Side chains at the interface of a minibinder and an IS110 family transposase

Our target is an IS110 family transposase from Rhodobacterales, with this sequence: MKDTIGIDISKDKLDAYWLAKEEHKQFSNDKKGVKALALWAATTGVSRVIFESTGIYHRCVETGLAQHAIGFSRVNPRQARRFGEGAGQLAKTDRVDAVMLAKWGRYYS

We start from this 78-residue minibinder: SEEQDYRDDQELPDLLLAASDAVDDGDRKRIREVSRKLRKLLRKTKRLREKFKRLSRFFDDDPIMVRILSSVIGDVEQ

Predicted starting complex, target first:
């Protein structure tokens, strides 16, 4: 079974969730924080890092993961929402979180 | 020992980032302290030493870190 990290990307923060260990970590959404995320991801042995491809806030993450040869998958918002609805995990907010993205990656990445 | 491997695996990147922060801050005392902790960790297993060598490349663009990390692994493997 694939192990993954899901990332909930905001303007200033990266909220990461490591699926197999059920561990949360937070990093800054800048060059230094992305390097720390990539270094951490490299130690986990995960097959993929998963995040939504929306807006401009994922660009630093994508660049840094690629720079350090960390495998990633971009999920469009429609795909992420459909998975969440099917899994029964969307709450009052329509927001797809890092946990849901990690679970998505287990099955589709 | 699977739990110990997990703890060691998490400690390694934390120490590397702590070393990098100490270098950025010019904090020689902290650099020595983190280097000591790295040596202690790396003496545990060959697996950790090999992982350290791979992760060290994240710092190839920082000559001070390159010197520090080379010294650490050199001391452990002598």
């Amino acid at each position: 079974m694939k192990d993954t990290i899901g990332i909930d990307i905001s303007k200033d923060k990266l909220d990461a969730y490591w699926l197999a260990k059920e561990e949360h970590k937070q990093f800054s959404n800048d060059k230094k924080g992305v390097k720390a995320l990539a270094l951490w991801a490299a130690t986990t042995g995960v097959s993929r890092v998963i995040f939504e491809s929306t807006g401009i806030y994922h660009r630093c993450v994508e660049t840094g993961l690629a720079q350090h040869a960390i495998g990633f998958s971009r999920v469009n918002p429609r795909q992420a929402r459909r998975f969440g609805e099917g899994a029964g995990q969307l709450a009052k907010t329509d927001r797809v979180d890092a946990v849901m993205l990690a679970k998505w990656g287990r099955y589709y990445s | 020992s699977e739990e110990q491997d997990y703890r060691d695996d998490q400690e390694l990147p934390d120490l590397l980032l702590a070393a990098s922060d100490a270098v950025d801050d010019g904090d020689r005392k902290r650099i020595r302290e983190v280097s000591r902790k790295l040596r202690k960790l790396l003496r545990k297993t060959k697996r950790l030493r090999e992982k350290f060598k791979r992760l060290s490349r994240f710092f190839d663009d920082d000559p001070i870190m390159v010197r520090i990390l080379s010294s650490v692994i050199g001391d452990v493997e002598q």

The site combines a helical surface of the target, where Ala36, Ala38, Leu39, Ala42 and Thr43 form a largely nonpolar patch, with strands carrying Trp18, Glu23 and Lys25. The target's Lys32 and Lys35 add positive charge alongside, and the binder meets all this with its first and third helices. Every complex here is a computed model, and every binding outcome is a prediction drawn from it, not a measurement. Each round is compared with the best design so far, which we call the template.

Round one is p.Asp14Asn/p.Leu16Phe, both on the binder's first helix. Asp14 forms a salt bridge with the target's Lys25, and Leu16 rests against target Leu39. The variant performs about equally in silico, so the template stays. Asn14 has no lasting contact, while Phe16 still meets Leu39, which suggests that this salt bridge is dispensable or that the ring offsets its loss.

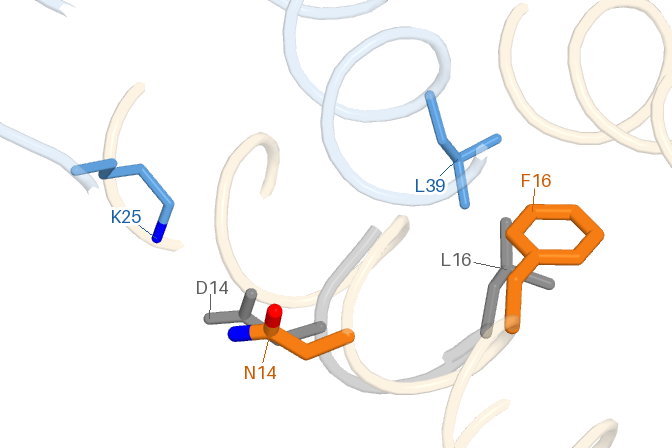
Here p.Asp14Asn/p.Leu16Phe appears with old side chains in gray, new ones in orange, and target Lys25 and Leu39 in blue. Throughout, dashed lines are the polar contacts of just the one model drawn; the text follows the consensus of the predictions, so the two can differ.

Round two is p.Leu16Trp/p.Asp21Arg, changing that same leucine and an aspartate that pairs with target Lys32. The predicted loss is large. The model cannot place the binder reliably, so we can only infer a cause: arginine may repel the lysine, and tryptophan may be too bulky.

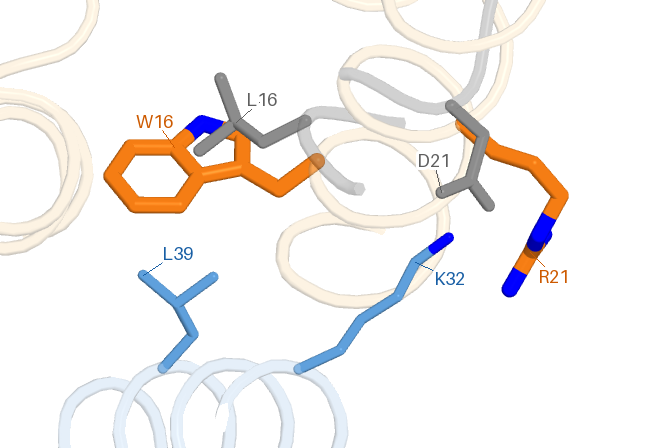
The substitutions p.Leu16Trp/p.Asp21Arg are shown with target Lys32 and Leu39.

Round three moves to the third helix with p.Phe58Ile/p.Phe59Leu. Phe58 lies against the target's Ala38, Leu39, Ala42 and His68 and makes a backbone hydrogen bond to its Lys35; Phe59 touches Lys35 and Leu39. This variant underperforms in silico. Ile58 gives up Ala42 and the hydrogen bond, and Leu59 loses Leu39, although the binder's Leu55 picks up Ala42. The smaller side chains probably cover the patch less fully than the rings do.

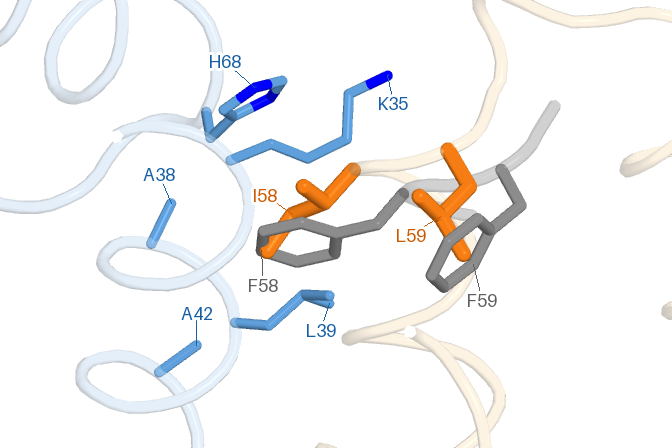
Target Lys35, Ala38, Leu39, Ala42 and His68 accompany p.Phe58Ile/p.Phe59Leu.

In round four, p.Leu55Val/p.Phe59Glu replaces a third-helix leucine touching target Leu39 and Thr43, and the ring over Lys35 and Leu39. By the model, the design is far less likely to bind, and no dependable complex emerges. Glutamate could in principle pair with Lys35, but both substitutions plausibly strip nonpolar cover from Leu39.

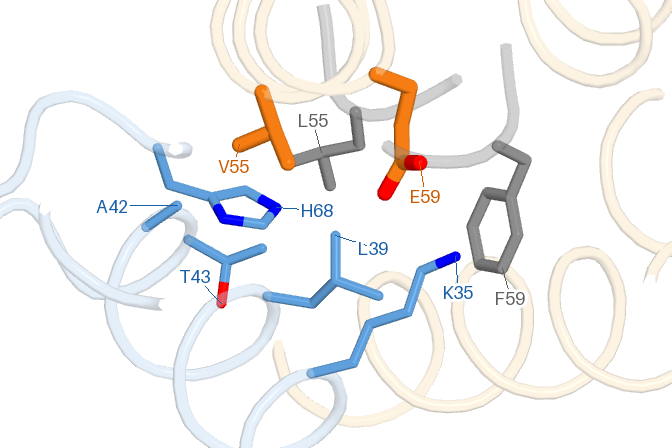
We see p.Leu55Val/p.Phe59Glu with target Lys35, Leu39, Ala42, Thr43 and His68.

Round five, p.Leu16Phe/p.Phe58Glu, changes two residues that reach target Leu39 from different helices. It is expected to hurt badly, and the binder's position becomes uncertain. Since Phe16 is tolerated in round one, suspicion falls on Glu58, which would bring a charge onto nonpolar surface.

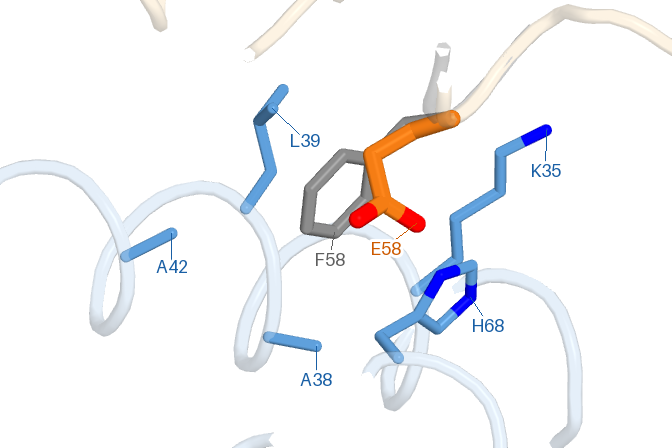
Overlaid on the template's pose, p.Phe58Glu is drawn with target Lys35, Ala38, Leu39, Ala42 and His68.

Round six is p.Tyr6Thr/p.Lys51Tyr. On the first helix, Tyr6 leans on the target's Trp18 and Lys21 and hydrogen bonds to its Glu23; on the third, Lys51 just grazes target Thr43. The result is a predicted loss. Thr6 holds no stable contact, Tyr51 still only brushes Thr43, and the binder's Leu55 slips off that residue. Threonine keeps a hydroxyl but probably lacks the reach of tyrosine.

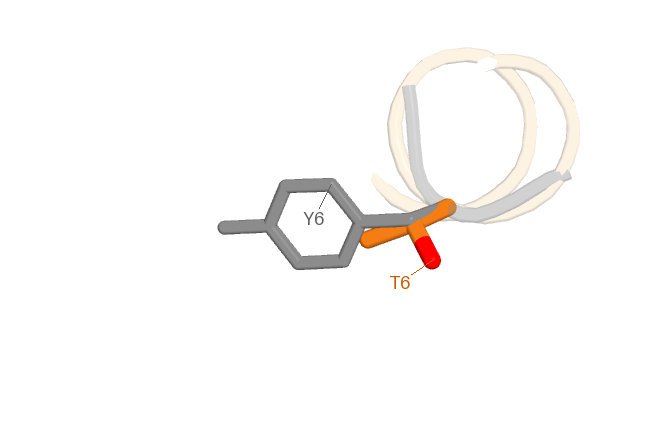
This view shows p.Tyr6Thr, with the old binder laid onto the new pose and no target residue near enough to draw.

Round seven brings p.Leu55Phe/p.Phe58His, at third-helix positions that together span target Ala38, Leu39, Ala42, Thr43 and His68. The variant underperforms severely in silico, leaving no trustworthy contacts to inspect. Histidine may be too polar for this patch, or a ring at 55 may crowd it.

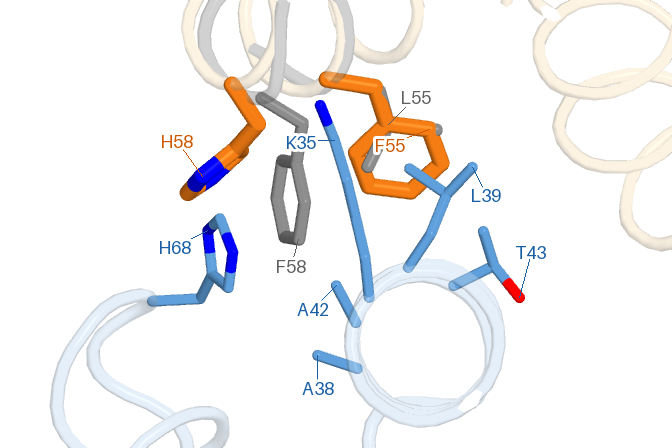
On the template's pose, p.Leu55Phe/p.Phe58His appears with target Lys35, Ala38, Leu39, Ala42, Thr43 and His68.

Round eight is p.Leu17Val/p.Phe59Val. Leu17, on the first helix, sits against target Ala36 and Leu39, and Phe59 shares Leu39 with it. We get a large predicted loss and no settled arrangement. Valine is shorter than either residue and less favorable in helices, so both packing and helix stability may suffer.

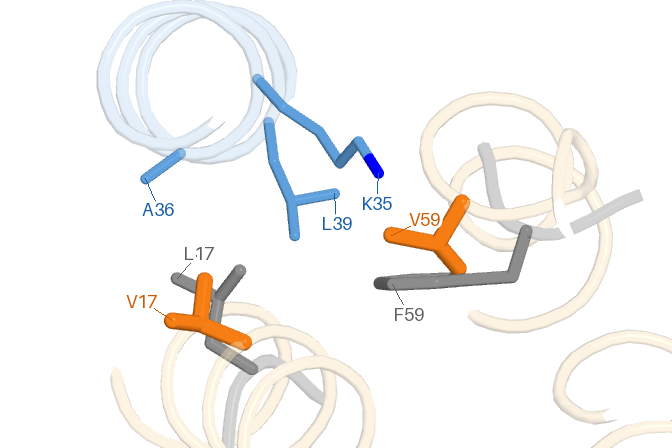
Target Lys35, Ala36 and Leu39 are drawn beside p.Leu17Val/p.Phe59Val.

In round nine, p.Gln10Arg/p.Phe59Leu changes a first-helix glutamine that hydrogen bonds to target Trp40, along with the ring on Lys35 and Leu39. Binding becomes much less likely, by the model, which finds no convincing placement. Leu59 may again miss Leu39, and Arg10 may sit poorly near the target's Lys25.

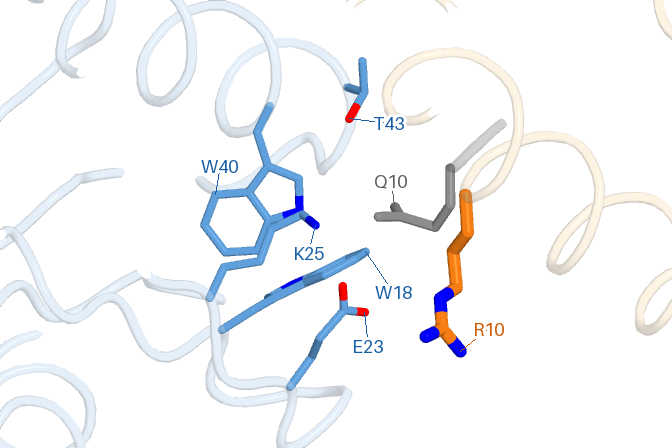
Here p.Gln10Arg is shown with target Trp18, Glu23, Lys25, Trp40 and Thr43.

Round ten, p.Leu55Gln/p.Phe58Glu, returns to the leucine on target Leu39 and Thr43 and the ring that reaches His68. The pair is expected to hurt greatly, and the complex is poorly defined. Burying an amide and a carboxylate would likely cost them their water with few partners in return.

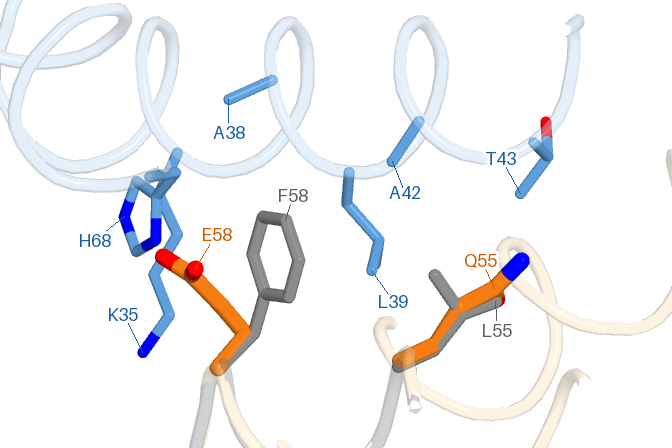
Superimposed on the template's pose, p.Leu55Gln/p.Phe58Glu appears with target Lys35, Ala38, Leu39, Ala42, Thr43 and His68.

Round eleven is p.Asp14Gln/p.Phe58Tyr, altering the partner of target Lys25 and the ring over Ala38 and Ala42. The predicted loss is steep, with no reliable docking. Round one suggests that the salt bridge can be spared, so the likelier problem is a lack of room or a partner for the tyrosine hydroxyl.

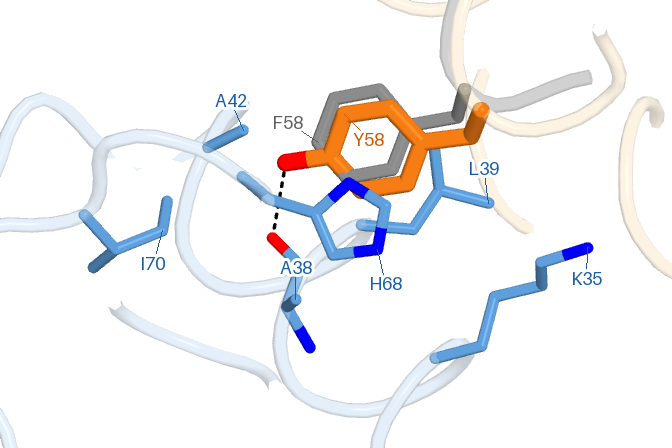
We see p.Phe58Tyr among target Lys35, Ala38, Leu39, Ala42, His68 and Ile70.

Round twelve, p.Leu55Glu/p.Phe58Tyr, again changes two third-helix contacts of target Leu39. It underperforms by a wide margin in silico, and the model cannot settle on a fit. Both substitutions add polarity to a face that seems to work through hydrophobic packing.

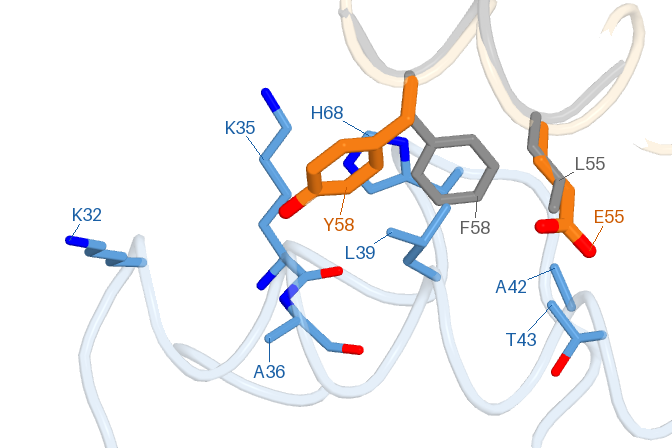
Placed on the template's pose, p.Leu55Glu/p.Phe58Tyr is drawn with target residues including Lys35, Leu39, Ala42, Thr43 and His68.

Round thirteen is p.Phe59Trp/p.Gly74Lys. Phe59 touches target Lys35 and Leu39, while Gly74, on the fourth helix, has no regular contact with the target. This is a predicted gain, and the variant replaces the starting design as the template. Trp59 keeps both partners, the binder's Phe58 now also packs against Lys35, and Lys74 makes no lasting contact. The larger ring may cover the lysine's hydrocarbon stem better, and replacing glycine may steady its helix; we cannot separate the two.

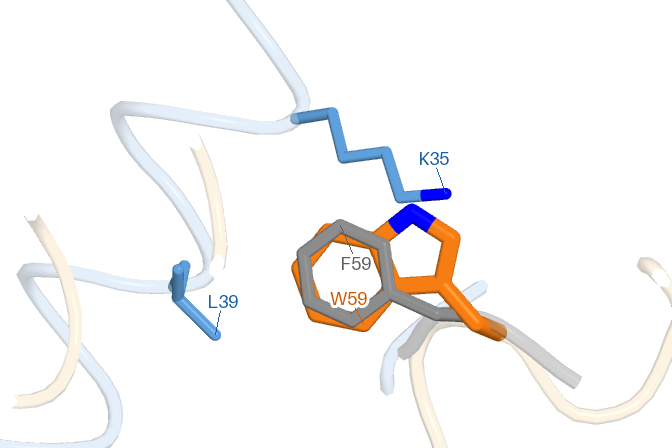
Target Lys35 and Leu39 are shown with p.Phe59Trp.

Round fourteen applies p.Leu17Ala/p.Leu55Phe to this template. Both leucines touch target Leu39, with Leu17 also on Ala36 and Leu55 on Thr43. By the model, the variant is far less likely to bind, and its placement is unresolved. Alanine may leave a gap, while phenylalanine may fit poorly in a leucine's space.

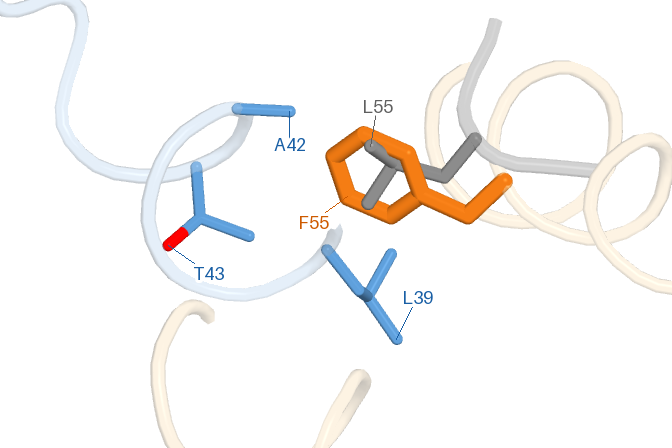
Here p.Leu55Phe appears with target Leu39, Ala42 and Thr43.

Round fifteen is p.Pro13Phe/p.Asp62Asn. Pro13, within the first helix, contacts target Leu39 and Thr43, and Asp62 sits in a loop with no persistent target partner. The variant greatly outperforms the template in silico, and both substitutions are carried forward. Phe13 keeps Leu39 and trades Thr43 for the target's Lys25 and Trp40, while Asn62 remains unengaged. A ring bridging the target's helix and strand, together with the removal of a helix-straining proline, is a plausible explanation, although no variant tests it alone.

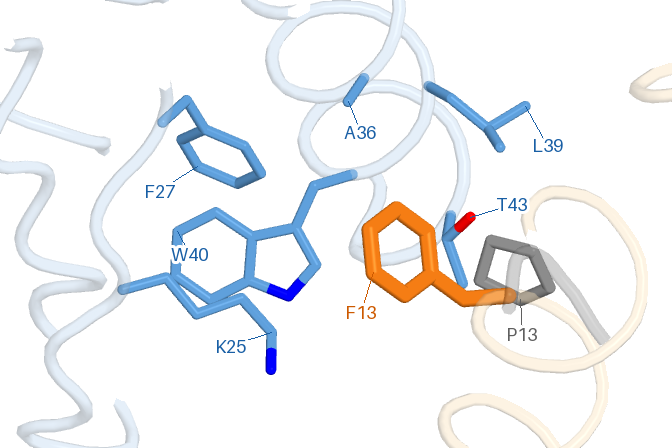
The substitution p.Pro13Phe is drawn with target Lys25, Phe27, Ala36, Leu39, Trp40 and Thr43.

Round sixteen, p.Phe13Ile/p.Leu17Val, changes that bridging ring and the leucine on target Ala36 and Leu39. It is expected to hurt substantially, so the template stays. No credible complex results, perhaps because two shorter, beta-branched side chains reach less far and suit the helix less well.

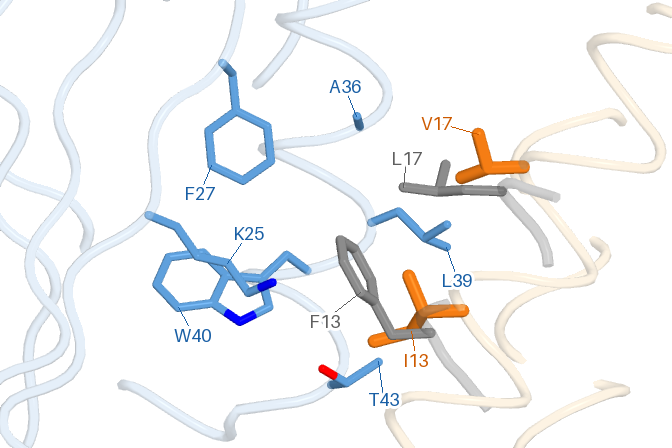
Target Lys25, Phe27, Ala36, Leu39, Trp40 and Thr43 accompany p.Phe13Ile/p.Leu17Val.

The best design therefore carries p.Pro13Phe/p.Phe59Trp/p.Asp62Asn/p.Gly74Lys. It shows a large predicted gain over the start, with a confidently modelled interface, and its sequence is: SEEQDYRDDQELFDLLLAASDAVDDGDRKRIREVSRKLRKLLRKTKRLREKFKRLSRFWDDNPIMVRILSSVIKDVEQ

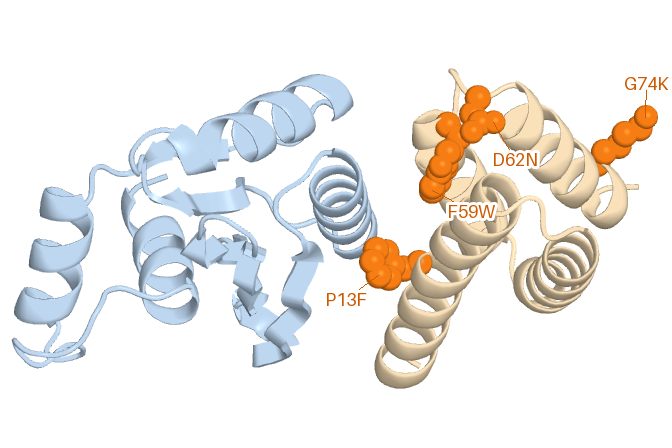
The whole complex shows the target in pale blue and the binder in pale orange, with side chains that differ from the start as orange spheres.

So what does this target want? The predictions favor a hydrophobic cluster around its Leu39, supplied by the binder's Phe13, Leu16, Leu17, Leu55, Phe58 and Trp59. That means aromatic rings at 13, 58 and 59 and leucines at 17 and 55, while 16 appears to accept leucine or phenylalanine. At the rim, they favor Tyr6 reaching target Trp18, Lys21 and Glu23. The best model also pairs Asp21 with target Lys32 and hydrogen bonds Lys51 to the backbone of target Thr43, whereas the starting polar contacts of Gln10 and Asp14 no longer feature.

Because the substitutions come in pairs, advice on any one position is an inference. Still, the predictions argue against polar or charged side chains at binder positions 55, 58 and 59, including even tyrosine at 58, and against shorter ones at 6, 13, 17 and 59. Bulk is no general remedy either, since tryptophan at 16 and phenylalanine at 55 appear only in large predicted losses, as does arginine at 10 or 21. The favored binder covers the target's Leu39 with closely fitted nonpolar side chains and keeps its charges at the edge.